# Variants of a minibinder against a DUF3304 protein

The target was a DUF3304 domain-containing protein from Xanthomonadales.

Target sequence: MLGLLASFAIATTGGCMAHTLTVDVVVFNYTPKALADIWVQDHYVGGFVQEYGPGGTGGGIYCCIEVKPGPTHVRWEYDRSPSDTRPDELFKRDVIGVIPKPHGAYKYLGVHIYPDDHVEFTLSRDIPDEKKERRCTDGECS

Starting binder sequence: MHLSASAEKKGDKIVATVVVMGGKILKVITVEYEDDDIWHIPTTVIDPETGEPVDVEVEIITKSGHPWAYVIKL

A model of the two together, with the target as the first chain:
Amino acid sequence: MLGLLASFAIATTGGCMAHTLTVDVVVFNYTPKALADIWVQDHYVGGFVQEYGPGGTGGGIYCCIEVKPGPTHVRWEYDRSPSDTRPDELFKRDVIGVIPKPHGAYKYLGVHIYPDDHVEFTLSRDIPDEKKERRCTDGECS
Amino acid sequence: MHLSASAEKKGDKIVATVVVMGGKILKVITVEYEDDDIWHIPTTVIDPETGEPVDVEVEIITKSGHPWAYVIKL
């Protein structure tokens, strides 16, 4: 046997090329902390995403990356003041999200990051909207 | 150098920030807010690793009350 290297044919050449999506990325940060850098499926997709507030989120478009649908890693680093000397590990996140299969035309991958560190994706033809939660008090919504 | 940009509406202004991977801000651009508009802003940033100037265009877009920015190397 030519060793494990000769088993190059372990299906690695046959399955790796299918179903990639070329997308522009918009990151939505719903946390009270700014993000420094973000990666999706090991692609850098931008940085300096402001904390969630009255101005909303989703103000950057990163063109462009190739990704595969399905479970994937999303990594980010929370921003910190230069005087903050706490260990780096407190500011880094690495979570699994699921990139959906396309159901029609697409251009944008929305990356939605929530305060409990879970991640949701959207695929859309148009620039995705932030997810809005309106507070309704006594039946009044604005 | 991996560049990104984002925009935020601050009052009657849009503030666009150009950053390099690692979190360093390389440029801040401010324009008057207008909805449904596009700005094409050629400018130069300095690559912090090499010291070399890099010509870029910052694009700012508004639609439906939301600003976006992205950056293109020229």
């Amino acid at each position: 046997m030519l060793g494990l290297l000769a088993s190059f044919a372990i299906a690695t050449t046959g399955g790796c090329m299918a179903h990639t999506l070329t997308v522009d990325v918009v990151v939505f940060n719903y946390t009270p902390k700014a993000l420094a850098d973000i990666w999706v499926q090991d692609h850098y997709v931008g940085g300096f995403v402001q904390e969630y507030g009255p101005g909303g989120t989703g103000g950057g478009i990163y063109c462009c990356i190739e990704v595969k649908p399905g479970p994937t890693h999303v990594r980010w680093e929370y921003d910190r003041s230069p005087s903050d000397t706490r260990p780096d590990e407190l500011f880094k996140r690495d979570v699994i999200g699921v990139i959906p299969k396309p159901h029609g035309a697409y251009k944008y991958l929305g990356v939605h990051i929530y305060p409990d560190d879970h991640v949701e994706f959207t695929l859309s033809r148009d620039i995705p909207d932030e997810k809005k939660e309106r507070r309704c008090t006594d039946g009044e919504c604005s | 150098m991996h560049l990104s940009a984002s925009a935020e509406k601050k009052g009657d202004k849009i503030v666009a920030t150009v950053v390099v991977m690692g979190g360093k801000i390389l440029k801040v651009i401010t324009v008057e807010y207008e909805d449904d508009d596009i700005w094409h802003i050629p400018t130069t940033v300095i690559d912090p690793e090499t010291g070399e100037p890099v010509d870029v265009e910052v694009e700012i877009i508004t639609k439906s009350g939301h600003p976006w920015a992205y950056v293109i190397k020229l």

All structures and binding effects described here were computed, and confirming them would take experiments.

1. Ala69Lys lengthened a residue in binder strand 6 whose backbone hydrogen-bonded to the backbones of target Gly59 and Ile61. Predicted binding fell below that of the reference, meaning the best design so far, here the starting binder. The variant had no reliable docking position, suggesting that lysine was hard to accommodate where the backbones met.

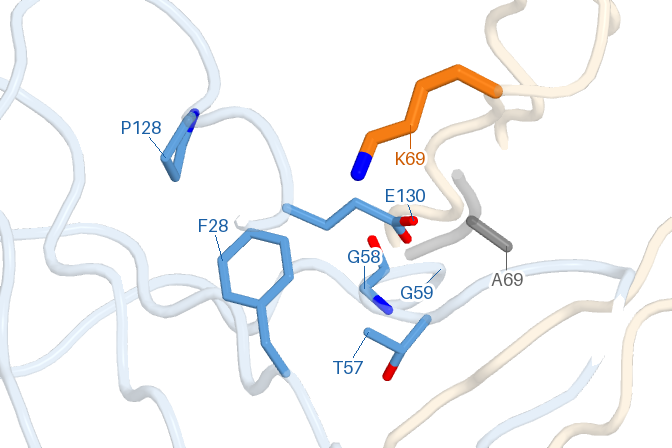
Ala69Lys overlaid on the reference pose, with the old side chain gray, the new one orange, and target residues, including Phe28, Gly59 and Pro128, blue. These views use one predicted model apiece and draw its polar contacts as dashes; the description keeps to bonds found in a majority of the models.

2. His66Asn changed a strand 6 residue that had no consistent contact with the target. After this replacement, predicted affinity was about level with the reference, which was retained. The binder shifted position, but asparagine found no lasting partner either, probably explaining the similar result.

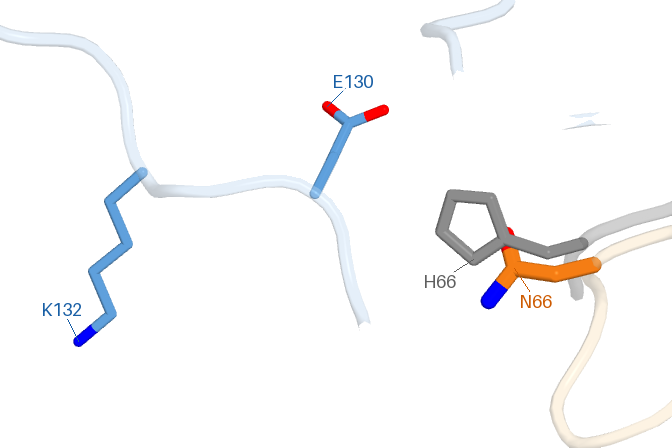
His66Asn, shown with target Glu130 and Lys132.

3. Ser4Gln replaced a strand 1 serine that rested against target Gly46 and hydrogen-bonded to target Tyr44 and the Gly47 backbone. Modelled engagement of the target was reduced. No dependable binding arrangement emerged, perhaps because glutamine held its polar group too far out to reproduce serine's short-range bonds.

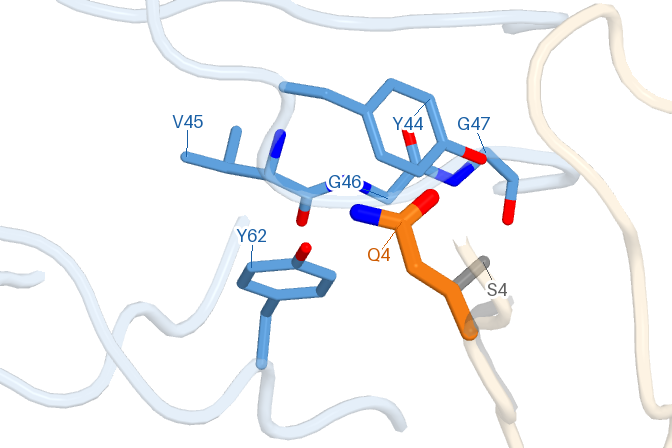
Ser4Gln overlaid on the reference pose, with target Tyr44, Gly46 and Gly47.

4. Ile25Leu altered a binder loop residue lying against target Phe48. With this replacement, the modelled complex appeared much less stable than the reference. Its geometry was uncertain, so contacts could not explain the large loss, though the position of the side chain's branch may have mattered.

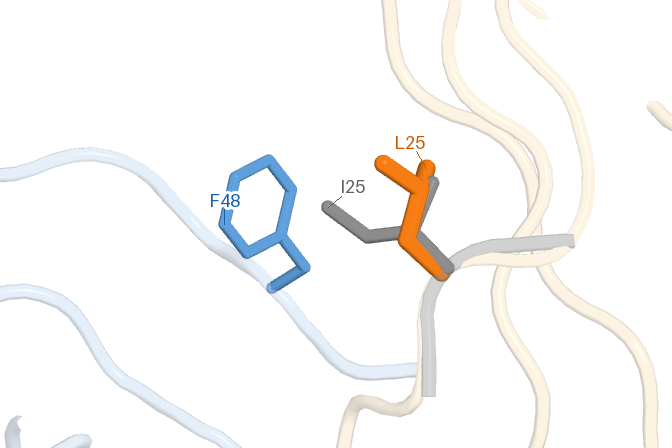
Ile25Leu overlaid on the reference pose, with target Phe48.

5. Trp68Glu put an acidic residue in strand 6, where tryptophan had covered target Gly59, Ile61 and Ile127. Relative to the reference, this made a far poorer predicted binder. It could not be placed reliably, probably because a small, charged side chain was a poor match for the target's nonpolar isoleucines.

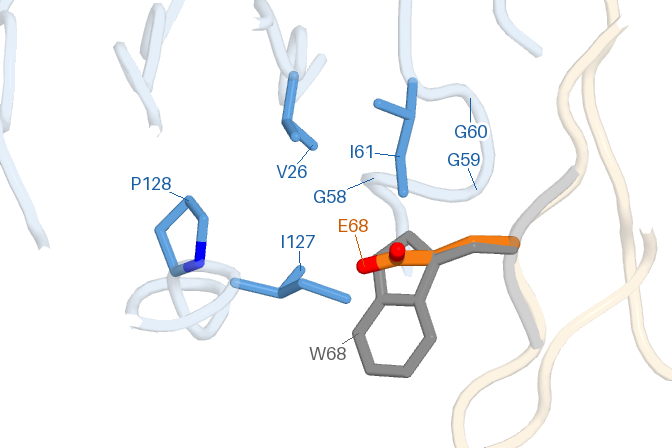
Trp68Glu overlaid on the reference pose, with target Gly59, Ile61 and Ile127.

6. Ala69Leu added nonpolar bulk where the binder's backbone paired with target Gly59 and Ile61. Predicted binding went down. The interface was poorly defined, as with lysine, which pointed to size rather than charge as the shared problem.

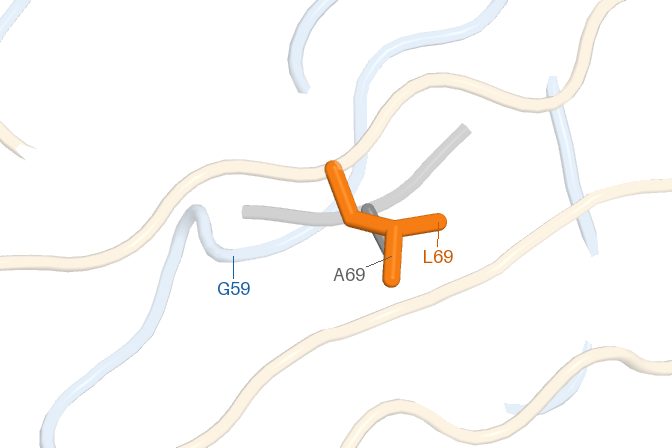
Ala69Leu, shown with target Gly59.

7. Ala7Lys replaced a strand 1 alanine joined to target Gly59 by a hydrogen bond between backbones. The variant showed a large loss in predicted affinity. No convincing docked structure emerged, and a plausible reason was that such close backbone pairing left little room for lysine.

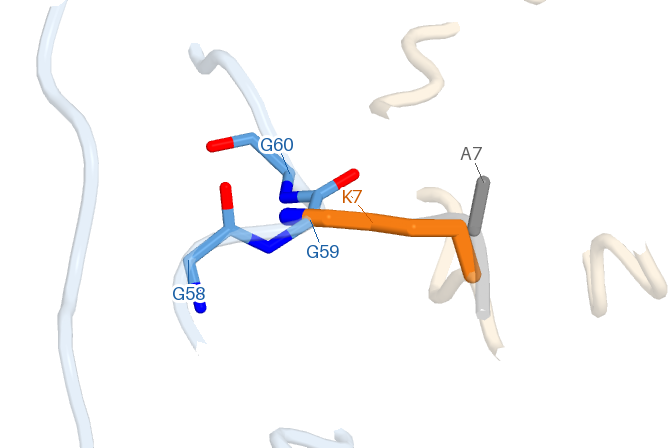
Ala7Lys overlaid on the reference pose, with target Gly58, Gly59 and Gly60.

8. Val19Trp enlarged a strand 2 residue that sat against target Gly47 and Phe48. Computed engagement was weaker than for the reference. The new contacts could not be established, but tryptophan's broad, rigid rings may have fitted this surface badly.

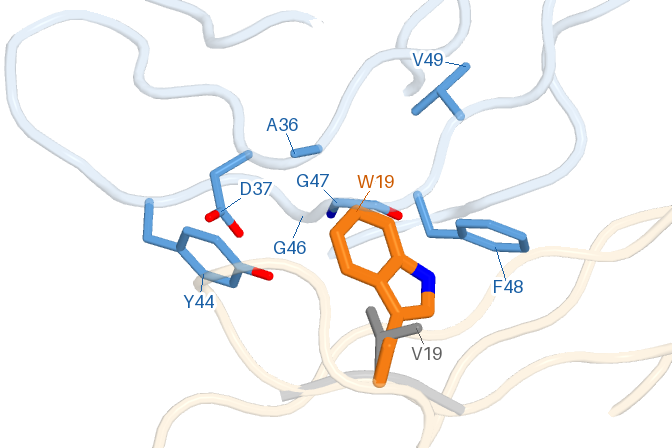
Val19Trp overlaid on the reference pose, with target Tyr44, Gly47 and Phe48.

9. His66Tyr introduced a larger ring where the binder's histidine lacked a regular target partner. Carrying it, the complex appeared far less stable in the prediction. The binder's placement became uncertain, and with no established histidine contact to lose, the cause remained unclear.

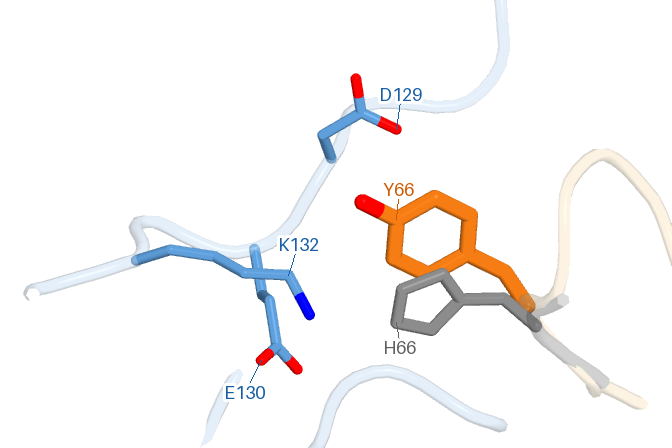
His66Tyr overlaid on the reference pose, with target Asp129, Glu130 and Lys132.

10. Ala5Gly removed the methyl group from a strand 1 residue that only grazed target Gly59, Gly60 and Ile61. The result was a poorer predicted binder than the reference. It lacked a well-defined binding mode, possibly because glycine's flexibility loosened the strand carrying binder Ser4 and Ala7.

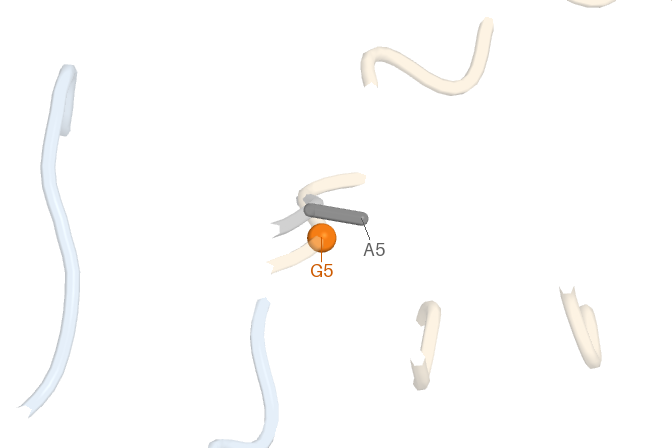
Ala5Gly, with no target residue near enough to be drawn.

11. Val19Ser put a small polar residue where the binder's valine had touched target Gly47 and Phe48. Predicted binding dropped sharply. No trustworthy interface emerged, and serine probably offered too little hydrocarbon surface to the target's phenylalanine ring.

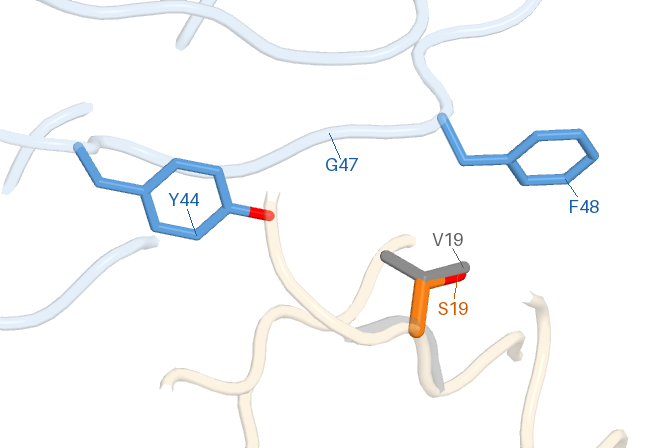
Val19Ser overlaid on the reference pose, with target Tyr44, Gly47 and Phe48.

12. His66Lys exchanged the binder histidine, which had no persistent target contact, for a flexible, positively charged residue. Predicted affinity rose, and this variant became the reference. Lys66 hydrogen-bonded to the backbone of target Thr57 and lay against target Gly58. Its reach and flexibility likely allowed contacts that histidine, asparagine and tyrosine could not sustain.

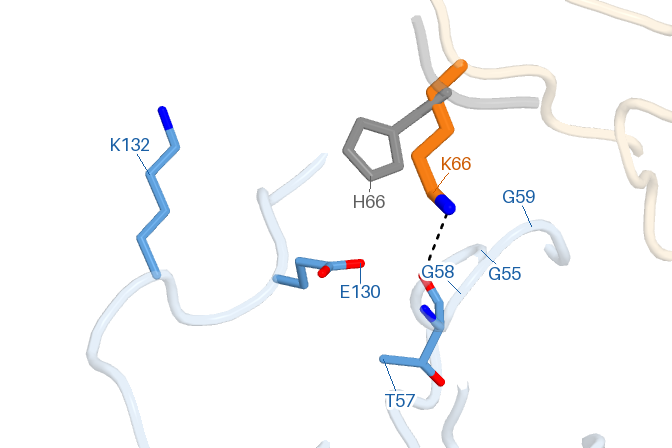
His66Lys, shown with target Thr57, Gly58 and Glu130.

13. Ala7Tyr placed an aromatic ring on the binder residue whose backbone bonded to target Gly59. Modelled engagement was greatly reduced relative to the Lys66 reference. As with lysine here, docking was uncertain, consistent with a large side chain holding the backbones apart.

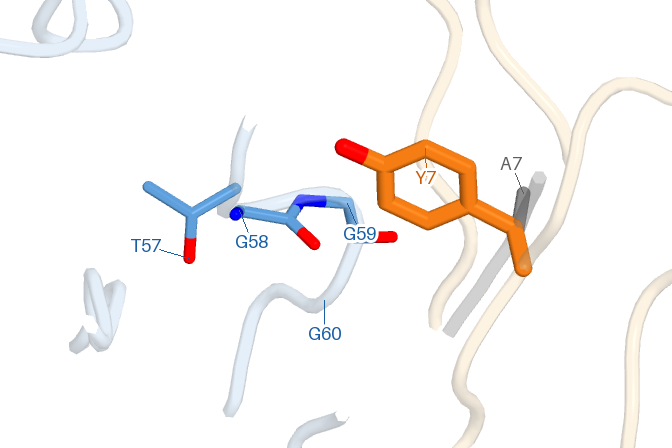
Ala7Tyr overlaid on the reference pose, with target Thr57 through Gly60.

14. Ala7Leu brought a branched, nonpolar side chain to that same backbone contact with target Gly59. The computed complex appeared much less stable than the reference. Again the binder had no clear placement. Charged, aromatic and aliphatic replacements had all fared alike, making crowding the simplest explanation.

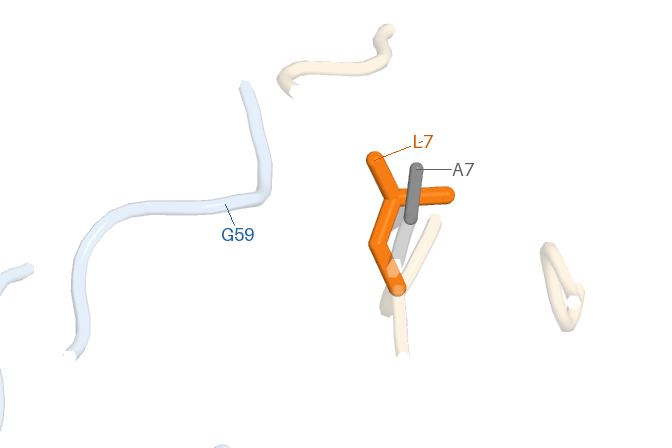
Ala7Leu, shown with target Gly59.

15. Tyr70Met replaced a strand 6 ring that leaned on target Ile61. This made a far better predicted binder, and the new reference carried both Lys66 and Met70. Methionine kept the contact with target Ile61, while binder Ser4 gained packing against target Tyr44 and binder Trp68 against target Gly60. The slimmer, flexible side chain may have let the wider interface settle more closely.

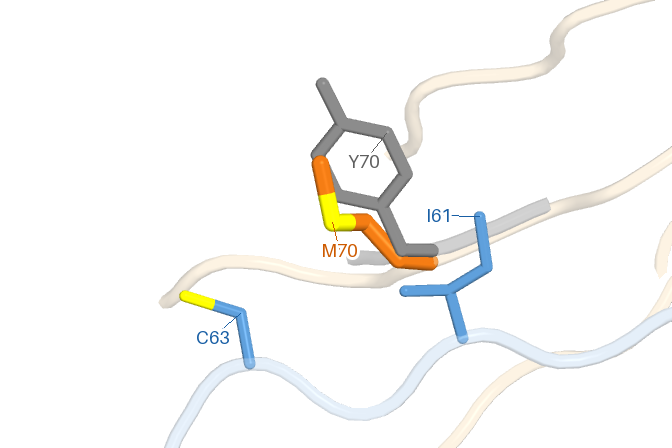
Tyr70Met, shown with target Ile61 and Cys63.

16. Trp68Phe shrank a binder side chain that now spanned target Val26, Phe28, Gly58 through Ile61, and Ile127. Predicted binding moved little, so the reference kept tryptophan. Phenylalanine retained contact with target Gly58, Gly59, Ile61 and Ile127 but lost the others. Taken with the glutamate result, this suggested that covering the middle of the patch with a nonpolar ring mattered most.

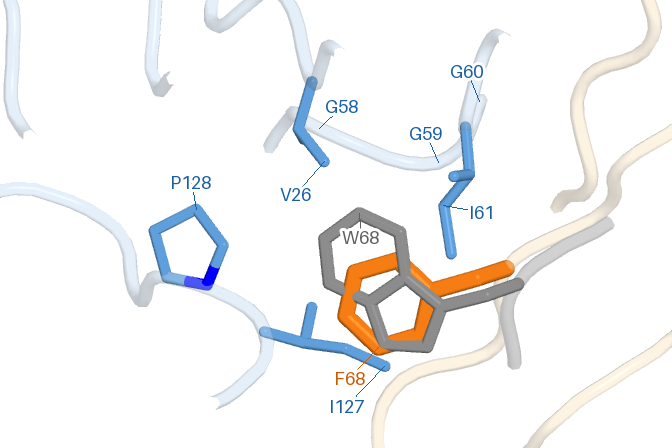
Trp68Phe, shown with target Val26, Gly59, Ile61 and Ile127.

17. Leu3Trp enlarged a strand 1 residue in only glancing contact with target Tyr44 and Tyr62. The variant lost predicted affinity and was not carried forward. Tryptophan brushed the same residues just as lightly, so the contacts did not explain the loss.

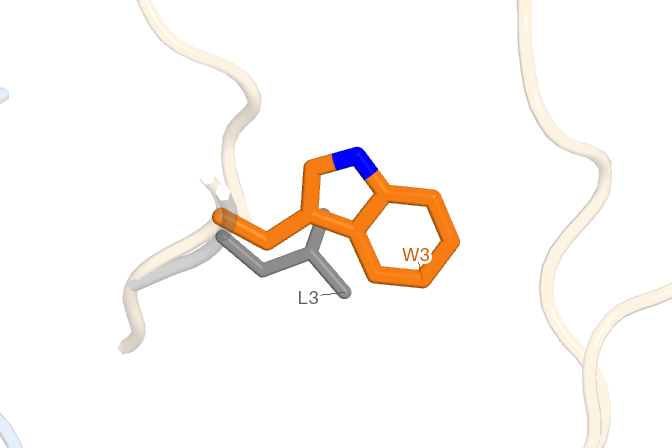
Leu3Trp, with no target residue close enough to appear.

18. Val19Arg put a long, charged residue in place of a binder valine that, in the current reference, touched target Gly47. Predicted engagement improved, and the replacement was kept. Arg19 lay against target Phe48 instead, while binder Ser4 lost its hydrogen bond and packing with target Tyr44, and binder Trp68 lost contact with target Gly60. Arginine may have compensated by offering the phenylalanine ring more surface than serine and more flexibility than tryptophan, although those were tested in the starting binder.

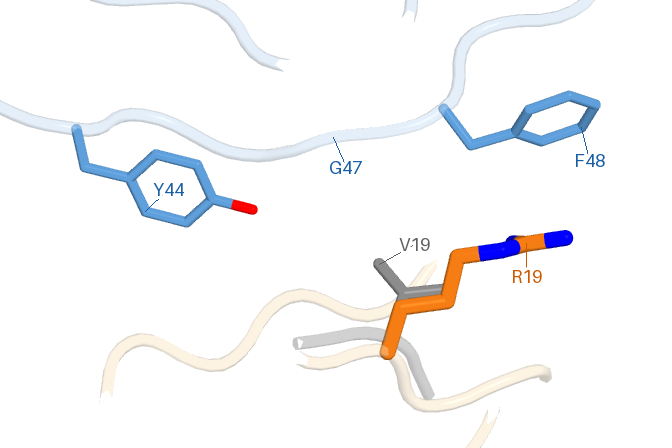
Val19Arg, shown with target Tyr44, Gly47 and Phe48.

The best design overall combined His66Lys, Tyr70Met and Val19Arg. It ranked far above the starting binder in predicted binding, and its interface was modelled with confidence.

Final binder sequence: MHLSASAEKKGDKIVATVRVMGGKILKVITVEYEDDDIWHIPTTVIDPETGEPVDVEVEIITKSGKPWAMVIKL

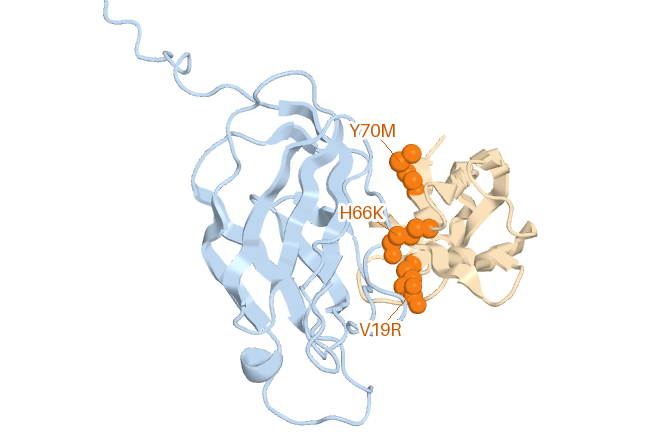
The whole final complex, with the target pale blue, the binder pale orange, and the side chains changed by Val19Arg, His66Lys and Tyr70Met as orange spheres.

Against this target, the predictions favored close backbone pairing with its glycine-rich loop. Binder Ala7 and Ala69 supplied those hydrogen bonds, and every larger residue tried at either position lowered predicted binding. Around that pairing, they favored an aromatic ring at binder position 68 over target Ile61 and Ile127, and a flexible, nonpolar methionine at 70, which met target Ile61 and Cys63 in the final model. Lysine was preferred at 66, where it reached the target's Thr57 backbone and, in the final model, formed a salt bridge with target Glu130.

Along target Tyr44 to Phe48, the predictions favored a small, hydrogen-bonding serine at binder position 4 and a long, adaptable arginine at 19. Other contacts came from positions that were never varied: binder His2 touched target Tyr44, binder Met21 touched target Trp39 and Tyr44, the backbone of binder Gly22 bonded to target Asp37, and the binder's own Ile61 met target Ile127.

The binder changes that the predictions disfavored were added bulk at positions 4, 7 and 69, glutamate at 68, tyrosine at 66, and serine or tryptophan at 19. They also preferred keeping binder Leu3, Ala5 and Ile25 over the replacements tried, even though none of these was a main contact in the final complex.